Designing a minibinder against a Treponema socranskii leucine-rich repeat protein

The target was a leucine-rich repeat domain-containing protein from Treponema socranskii.

Target sequence: MRNRDTIQNWCNISFEGPDANPLKYGHRLYIGKKVNWNEWSYEPVTEPEVPILHTYKHYVFYGANFSKVTFAADSKVISDYTFAECKELTKVTIPLSMKTIGQSAFSNCTKLTTIEFEGTSAEWNGIKKAKEWNMGIPATAVKCLGDNVDVQL

Starting binder: QYLSPAEVDALMRRVLAEEGASPEDVQEVVDFFNKIVPPDDPDYKPTPDQVTKSARALLRGHLEEKRREQQ

All structures and binding outcomes here were computational predictions, and none was measured experimentally.

Trial 1. Changing arginine 60 to histidine, in the binder's third helix, left predicted affinity about level. Arg60 had formed a salt bridge with target Glu16 and a hydrogen bond to the Ser14 backbone. The shorter histidine held neither, suggesting these bonds contributed little. The starting design remained the template.

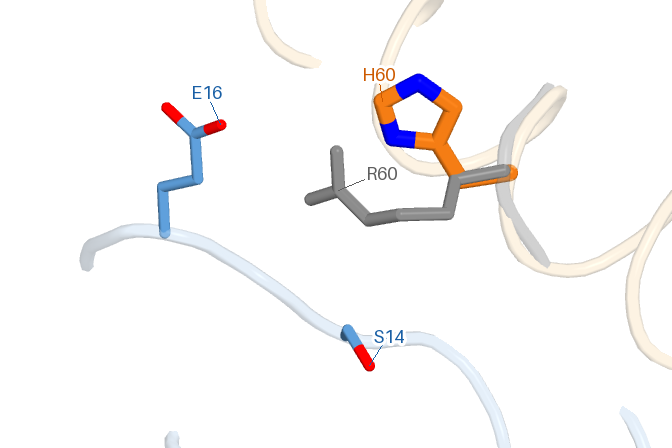
Arginine 60 to histidine near Ser14 and Glu16, with the old side chain gray, the new one orange and target residues blue. Dashes in these pictures mark polar contacts in a single prediction; some don't hold up in repeat predictions, and the text doesn't count them.

Trial 2. Replacing glutamate 64 with lysine, further along that helix, lowered predicted affinity. Glu64 had paired with target Lys57, so the reversal may have set two positive charges against each other. No reliable pose emerged to check this, and the replacement was dropped.

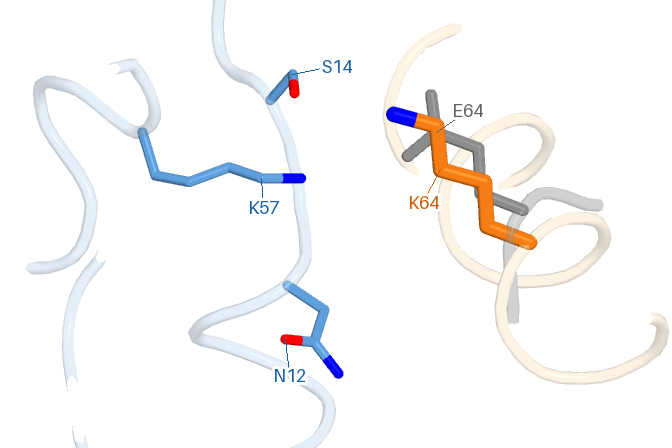
Glutamate 64 to lysine, with target Asn12, Ser14 and Lys57.

Trial 3. Phenylalanine 33 to glutamine in helix 2, aspartate 43 to glutamate in the following loop, and glutamate 64 to tyrosine and glutamate 65 to arginine in helix 3 together ranked about level with the template, which stayed. Gln33 largely gave up packing against target Pro22, Glu43 preserved a salt bridge to Arg28, and Arg65 settled against Asn9. Tyr64 lost the Lys57 pairing, hinting that trial 2 had suffered more from repulsion than from a missing bridge, although compensation was possible here.

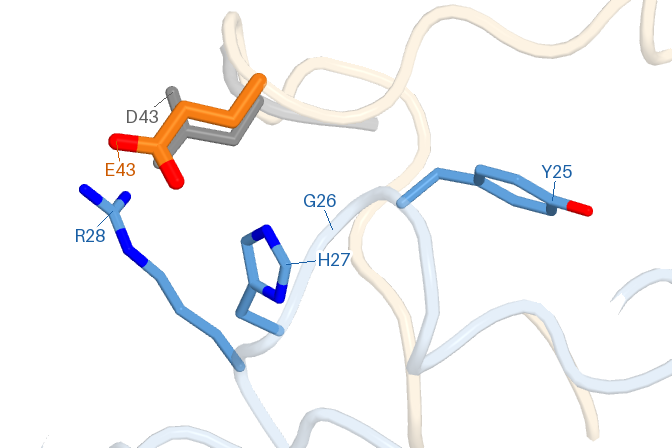
Aspartate 43 to glutamate, with target Tyr25, Gly26, His27 and Arg28.

Trial 4. Arginine 68 to glutamate, near the end of helix 3, had no appreciable predicted effect and was not kept. The arginine had only grazed target Asn12, and glutamate found no lasting partner.

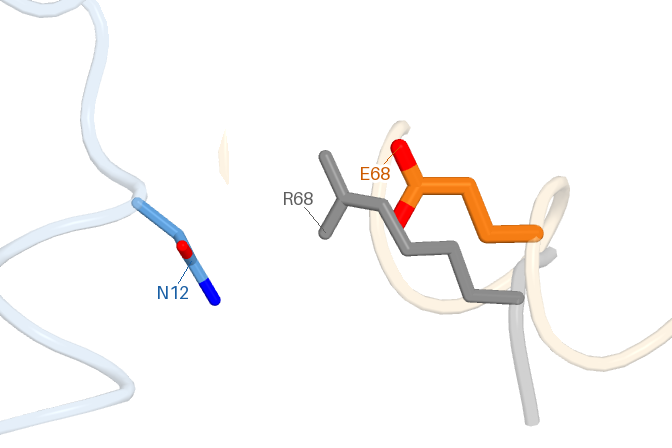
Arginine 68 to glutamate beside target Asn12.

Trial 5. With arginine 68 to leucine, predicted affinity was again essentially unchanged, as was the template. Leucine also stayed clear of the target. Since positive, negative and nonpolar side chains all ranked alike, this position probably lay outside the working interface.

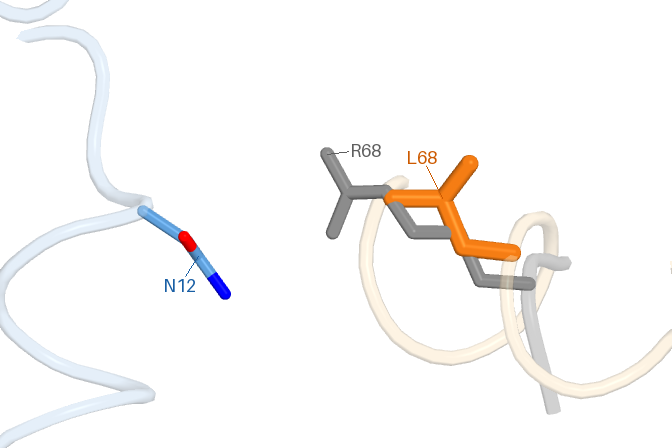
Arginine 68 to leucine beside target Asn12.

Trial 6. Arginine 60 to lysine was predicted to bind about as well as the template and was set aside. Lysine rested against target Ser14 but, despite its charge, did not reproduce the Glu16 bridge. As with histidine, arginine's polar contacts appeared dispensable.

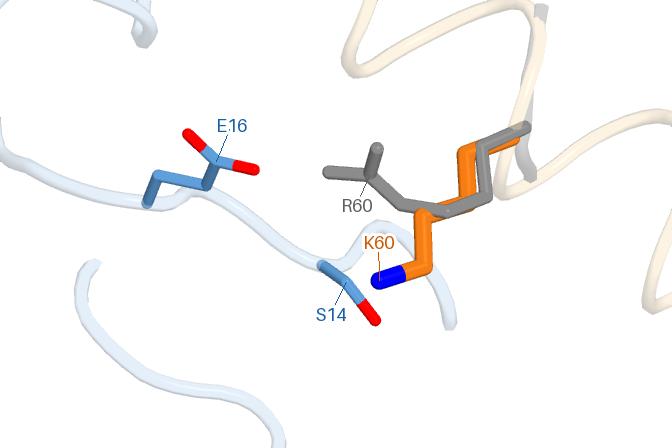
Arginine 60 to lysine, with target Ser14 and Glu16.

Trial 7. Phenylalanine 32 to isoleucine in helix 2, combined with glutamine 50 to glutamate, serine 54 to glycine and arginine 60 to lysine in helix 3, ranked lower and was discarded. The binder could not be placed with confidence. In the template, Phe32 lay against target Thr6, Asn9 and Trp10, Gln50 hydrogen-bonded to Tyr25, and Ser54 to the Ala20 backbone. Lys60 had been tolerated alone, so suspicion fell on the other three, without singling one out.

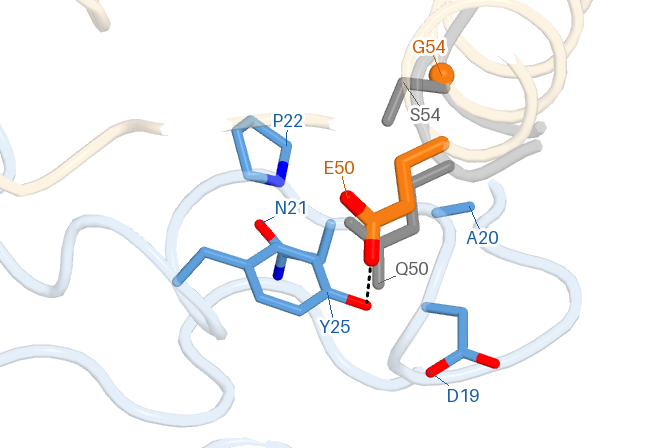
Glutamine 50 to glutamate and serine 54 to glycine, with target Asp19, Ala20, Asn21, Pro22 and Tyr25.

Trial 8. With lysine 35 to arginine and isoleucine 36 to valine, at the end of helix 2, predicted affinity rose, and the pair entered the template. Both residues left target Thr6 but retained their backbone hydrogen bonds, to Gly32 and Tyr30 respectively. Arg35 stayed against Trp40 and added Met1, while Val36 still packed against Trp10 and Leu29. The smaller valine may have let the binder seat differently, since its Leu58 now reached target Ile13 and its Glu65 bonded to Asn12. Neither replacement was tested alone.

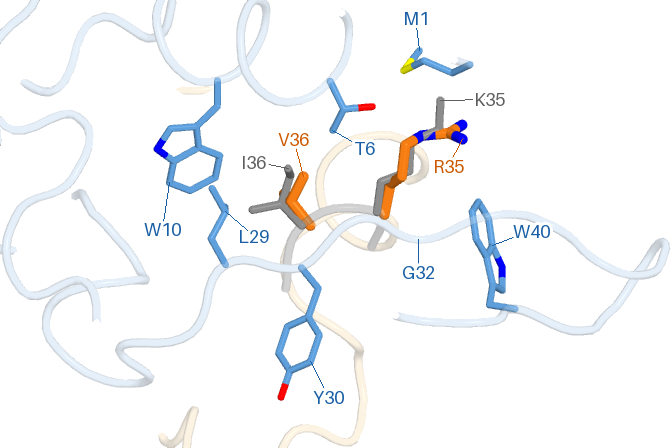
Lysine 35 to arginine and isoleucine 36 to valine, with target Met1, Thr6, Trp10, Leu29, Tyr30, Gly32 and Trp40.

Trial 9. Proline 38 to isoleucine in the loop, with arginine 68 to lysine, made little difference to predicted affinity, so the template stood. Ile38 covered target Tyr30 and Tyr42 as proline had, suggesting that either nonpolar side chain suited these rings. Lys68 made no persistent contact.

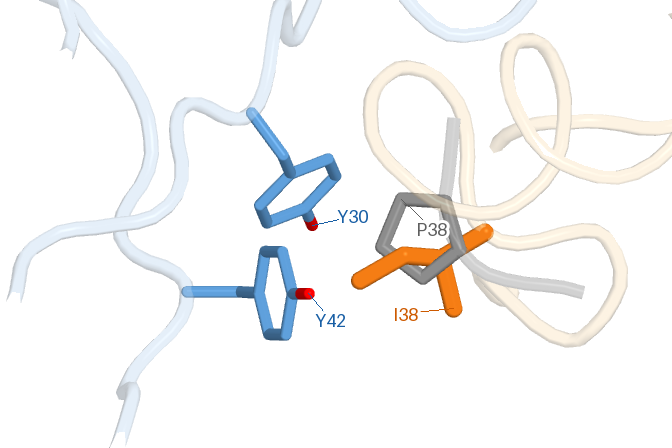
Proline 38 to isoleucine against target Tyr30 and Tyr42.

Trial 10. Predicted affinity fell sharply with phenylalanine 32 to glutamate, glutamine 50 to leucine, lysine 53 to glutamine and serine 54 to glycine, and all were rejected. No dependable pose was found. The set put a charge where Phe32 had met target Trp10, removed the charge that paired binder Lys53 with target Asp19, and eliminated the side chains that bonded to Tyr25 and Ala20. Any of these could have mattered, though positions 32, 50 and 54 were shared with trial 7.

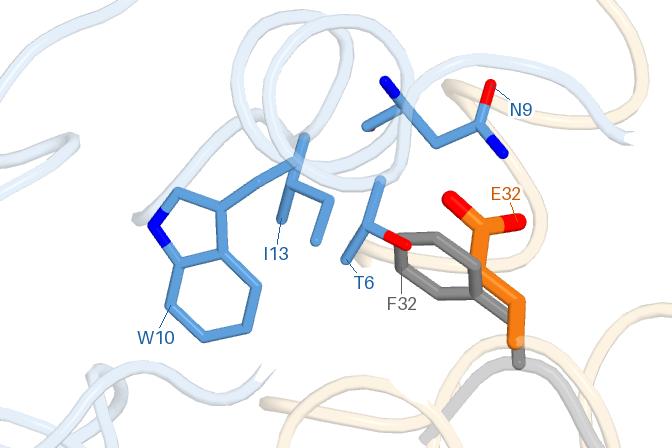
Phenylalanine 32 to glutamate, with target Thr6, Asn9, Trp10 and Ile13.

Trial 11. On its own, glutamine 50 to lysine had a negative predicted effect and was not retained. Lysine still lay against target Tyr25 but lost the hydrogen bond. The binder shifted, gaining salt bridges to target Arg4 and Asp5 while losing backbone bonds to Tyr42 and Gly32. Glutamine's neutral amide seemed the better match for Tyr25.

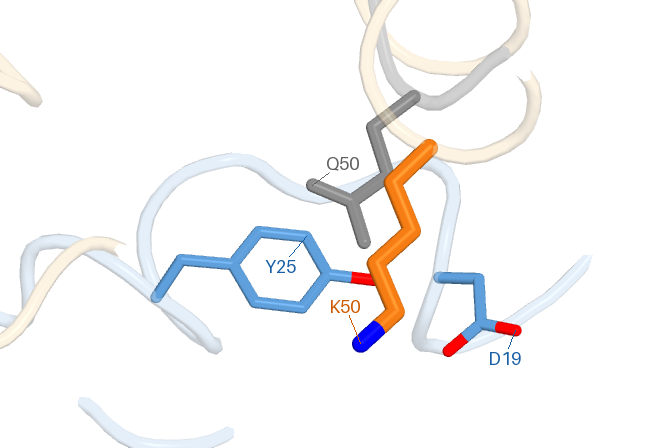
Glutamine 50 to lysine, with target Asp19 and Tyr25.

Trial 12. Proline 39 to serine, in the loop, was predicted to bind far better and became the template. Local contacts did not explain this: proline had only brushed target Tyr42, and serine held nothing steadily. Instead the binder moved. Its Arg35 exchanged the backbone bond to target Gly32 for a salt bridge with Asp5 and a hydrogen bond to Tyr42, and its Phe33 reached Tyr25. Removing proline's backbone constraint may have allowed a better fit. Trial 11 had also gained the Asp5 bridge, so that bond alone was an unlikely explanation.

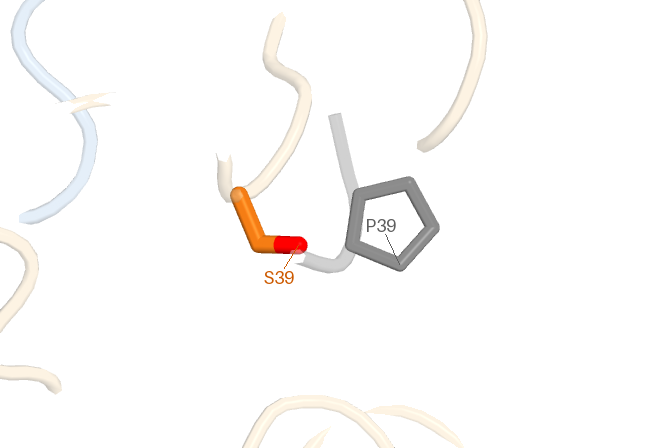
Proline 39 to serine, with the old binder overlaid on the new pose and no target residue near enough to draw.

Trial 13. Asparagine 34 to glutamine in helix 2, proline 46 to alanine in the loop, and glycine 61 to alanine and glutamate 65 to leucine in helix 3 ranked higher, and all four joined the template. Ala61 supplied a methyl group against target Ile13, where glycine had made no steady contact. Leu65 kept the packing against Arg4 but left Asn9, Ala46 stayed on Tyr25, and position 34 remained unengaged. Binder Asp41 and Gln50 gained hydrogen bonds to target Tyr30 and Asp19. Extra nonpolar packing and alanine's preference for helices plausibly helped, but the contributions could not be separated.

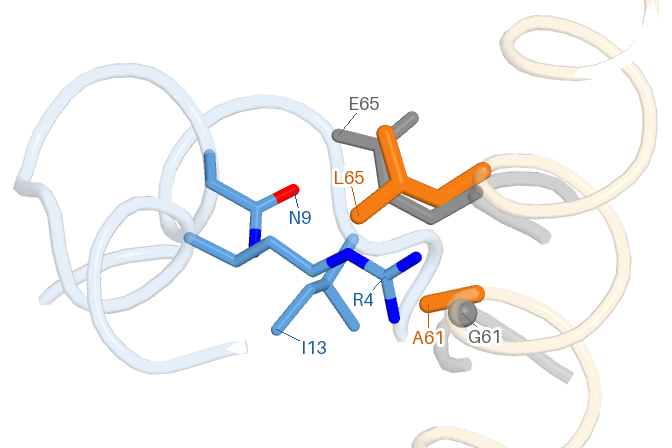
Glutamate 65 to leucine and glycine 61 to alanine, with target Arg4, Asn9 and Ile13.

Trial 14. Lysine 66 to aspartate, late in helix 3, left predicted affinity much the same and was not adopted. Aspartate formed a salt bridge with target Arg4, which lysine had scarcely reached. Such peripheral pairs often gain little over contact with water, which may have been the case here.

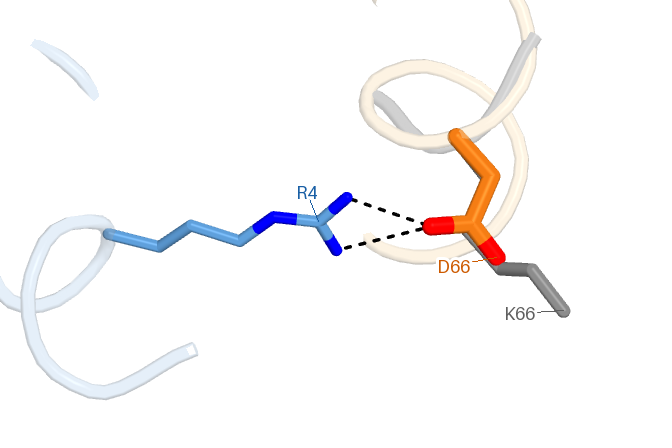
Lysine 66 to aspartate beside target Arg4.

Trial 15. For aspartate 43 to threonine with arginine 60 to methionine, predicted affinity was much lower, and the template was kept. Thr43 packed against target Arg28, which aspartate had only skimmed, and Met60 lost the Glu16 bridge. The pose shifted, taking binder Phe32 off target Asp5. Losing that bridge had been harmless on the starting design, so the cause might have been the loop replacement, methionine itself, or a greater need for arginine in this template.

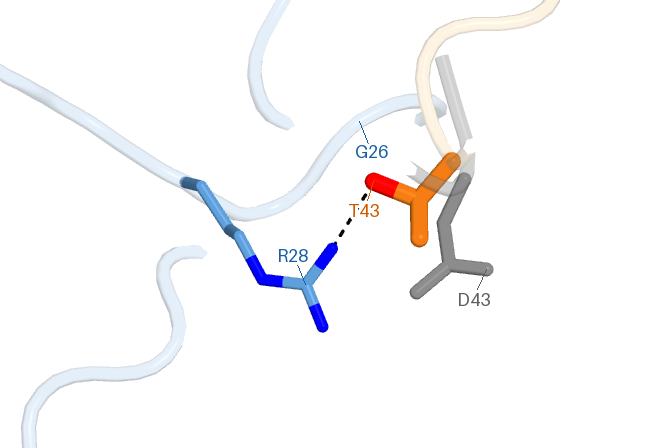
Aspartate 43 to threonine near target Gly26 and Arg28, with the old binder overlaid on the new pose.

Trial 16. Arginine 35 to tyrosine, proline 38 to asparagine, proline 42 to valine and lysine 53 to glutamate together ranked far lower and were discarded. Tyr35 still touched target Tyr42 but lost the hydrogen bond to it and the Asp5 bridge. In the loop, Asn38 remained on Tyr30, while Val42 lost proline's backbone bond to Arg28. Glu53 brought a negative charge close to target Asp19. Lost polar bonds and added repulsion were both plausible causes.

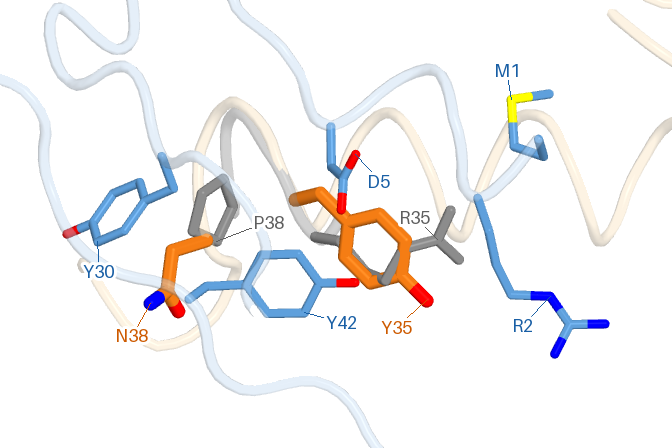
Arginine 35 to tyrosine and proline 38 to asparagine, with target Met1, Arg2, Asp5, Tyr30 and Tyr42.

The best design was the template from trial 13, which carried Gln34, Arg35, Val36, Ser39, Ala46, Ala61 and Leu65. It had a confidently modelled interface and was predicted to bind far better than the start.

Final binder: QYLSPAEVDALMRRVLAEEGASPEDVQEVVDFFQRVVPSDDPDYKATPDQVTKSARALLRAHLELKRREQQ

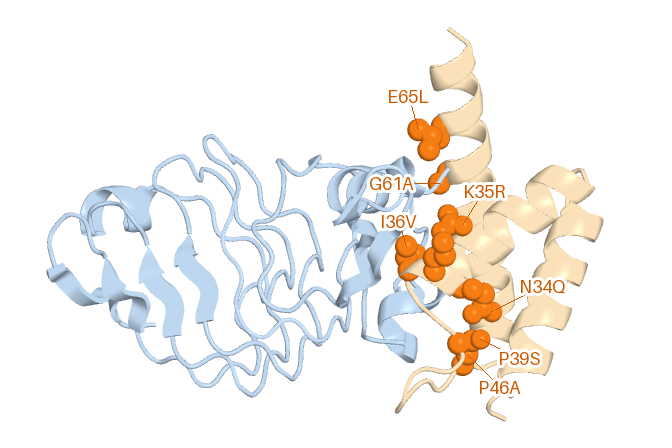
The final complex, with the target pale blue, the binder pale orange and side chains that differ from the start as orange spheres.

The predictions favored nonpolar binder side chains over the target's hydrophobic surface: Phe32, Val36 and Val37 around Trp10, Pro38 on Tyr30, and the small Ala57 and Ala61 against Phe15 and Ile13. Polar contacts framed this packing, with binder Arg35 engaging target Asp5 and Tyr42, Gln50 meeting Asp19 and Tyr25, and Ser54 bonding to Ala20 and Tyr25. The binder's loop made backbone bonds to target Tyr25 and Arg28, and serine in place of its Pro39 gave the clearest single predicted gain.

The predictions disfavored lysine at binder positions 50 and 64. Less certainly, because these came in groups, they argued against replacing Phe32 or Arg35, putting glycine at 54 or an acid at 53, and pairing Thr43 with Met60. Position 68 tolerated every side chain tried, and an added salt bridge at 66 brought no predicted benefit.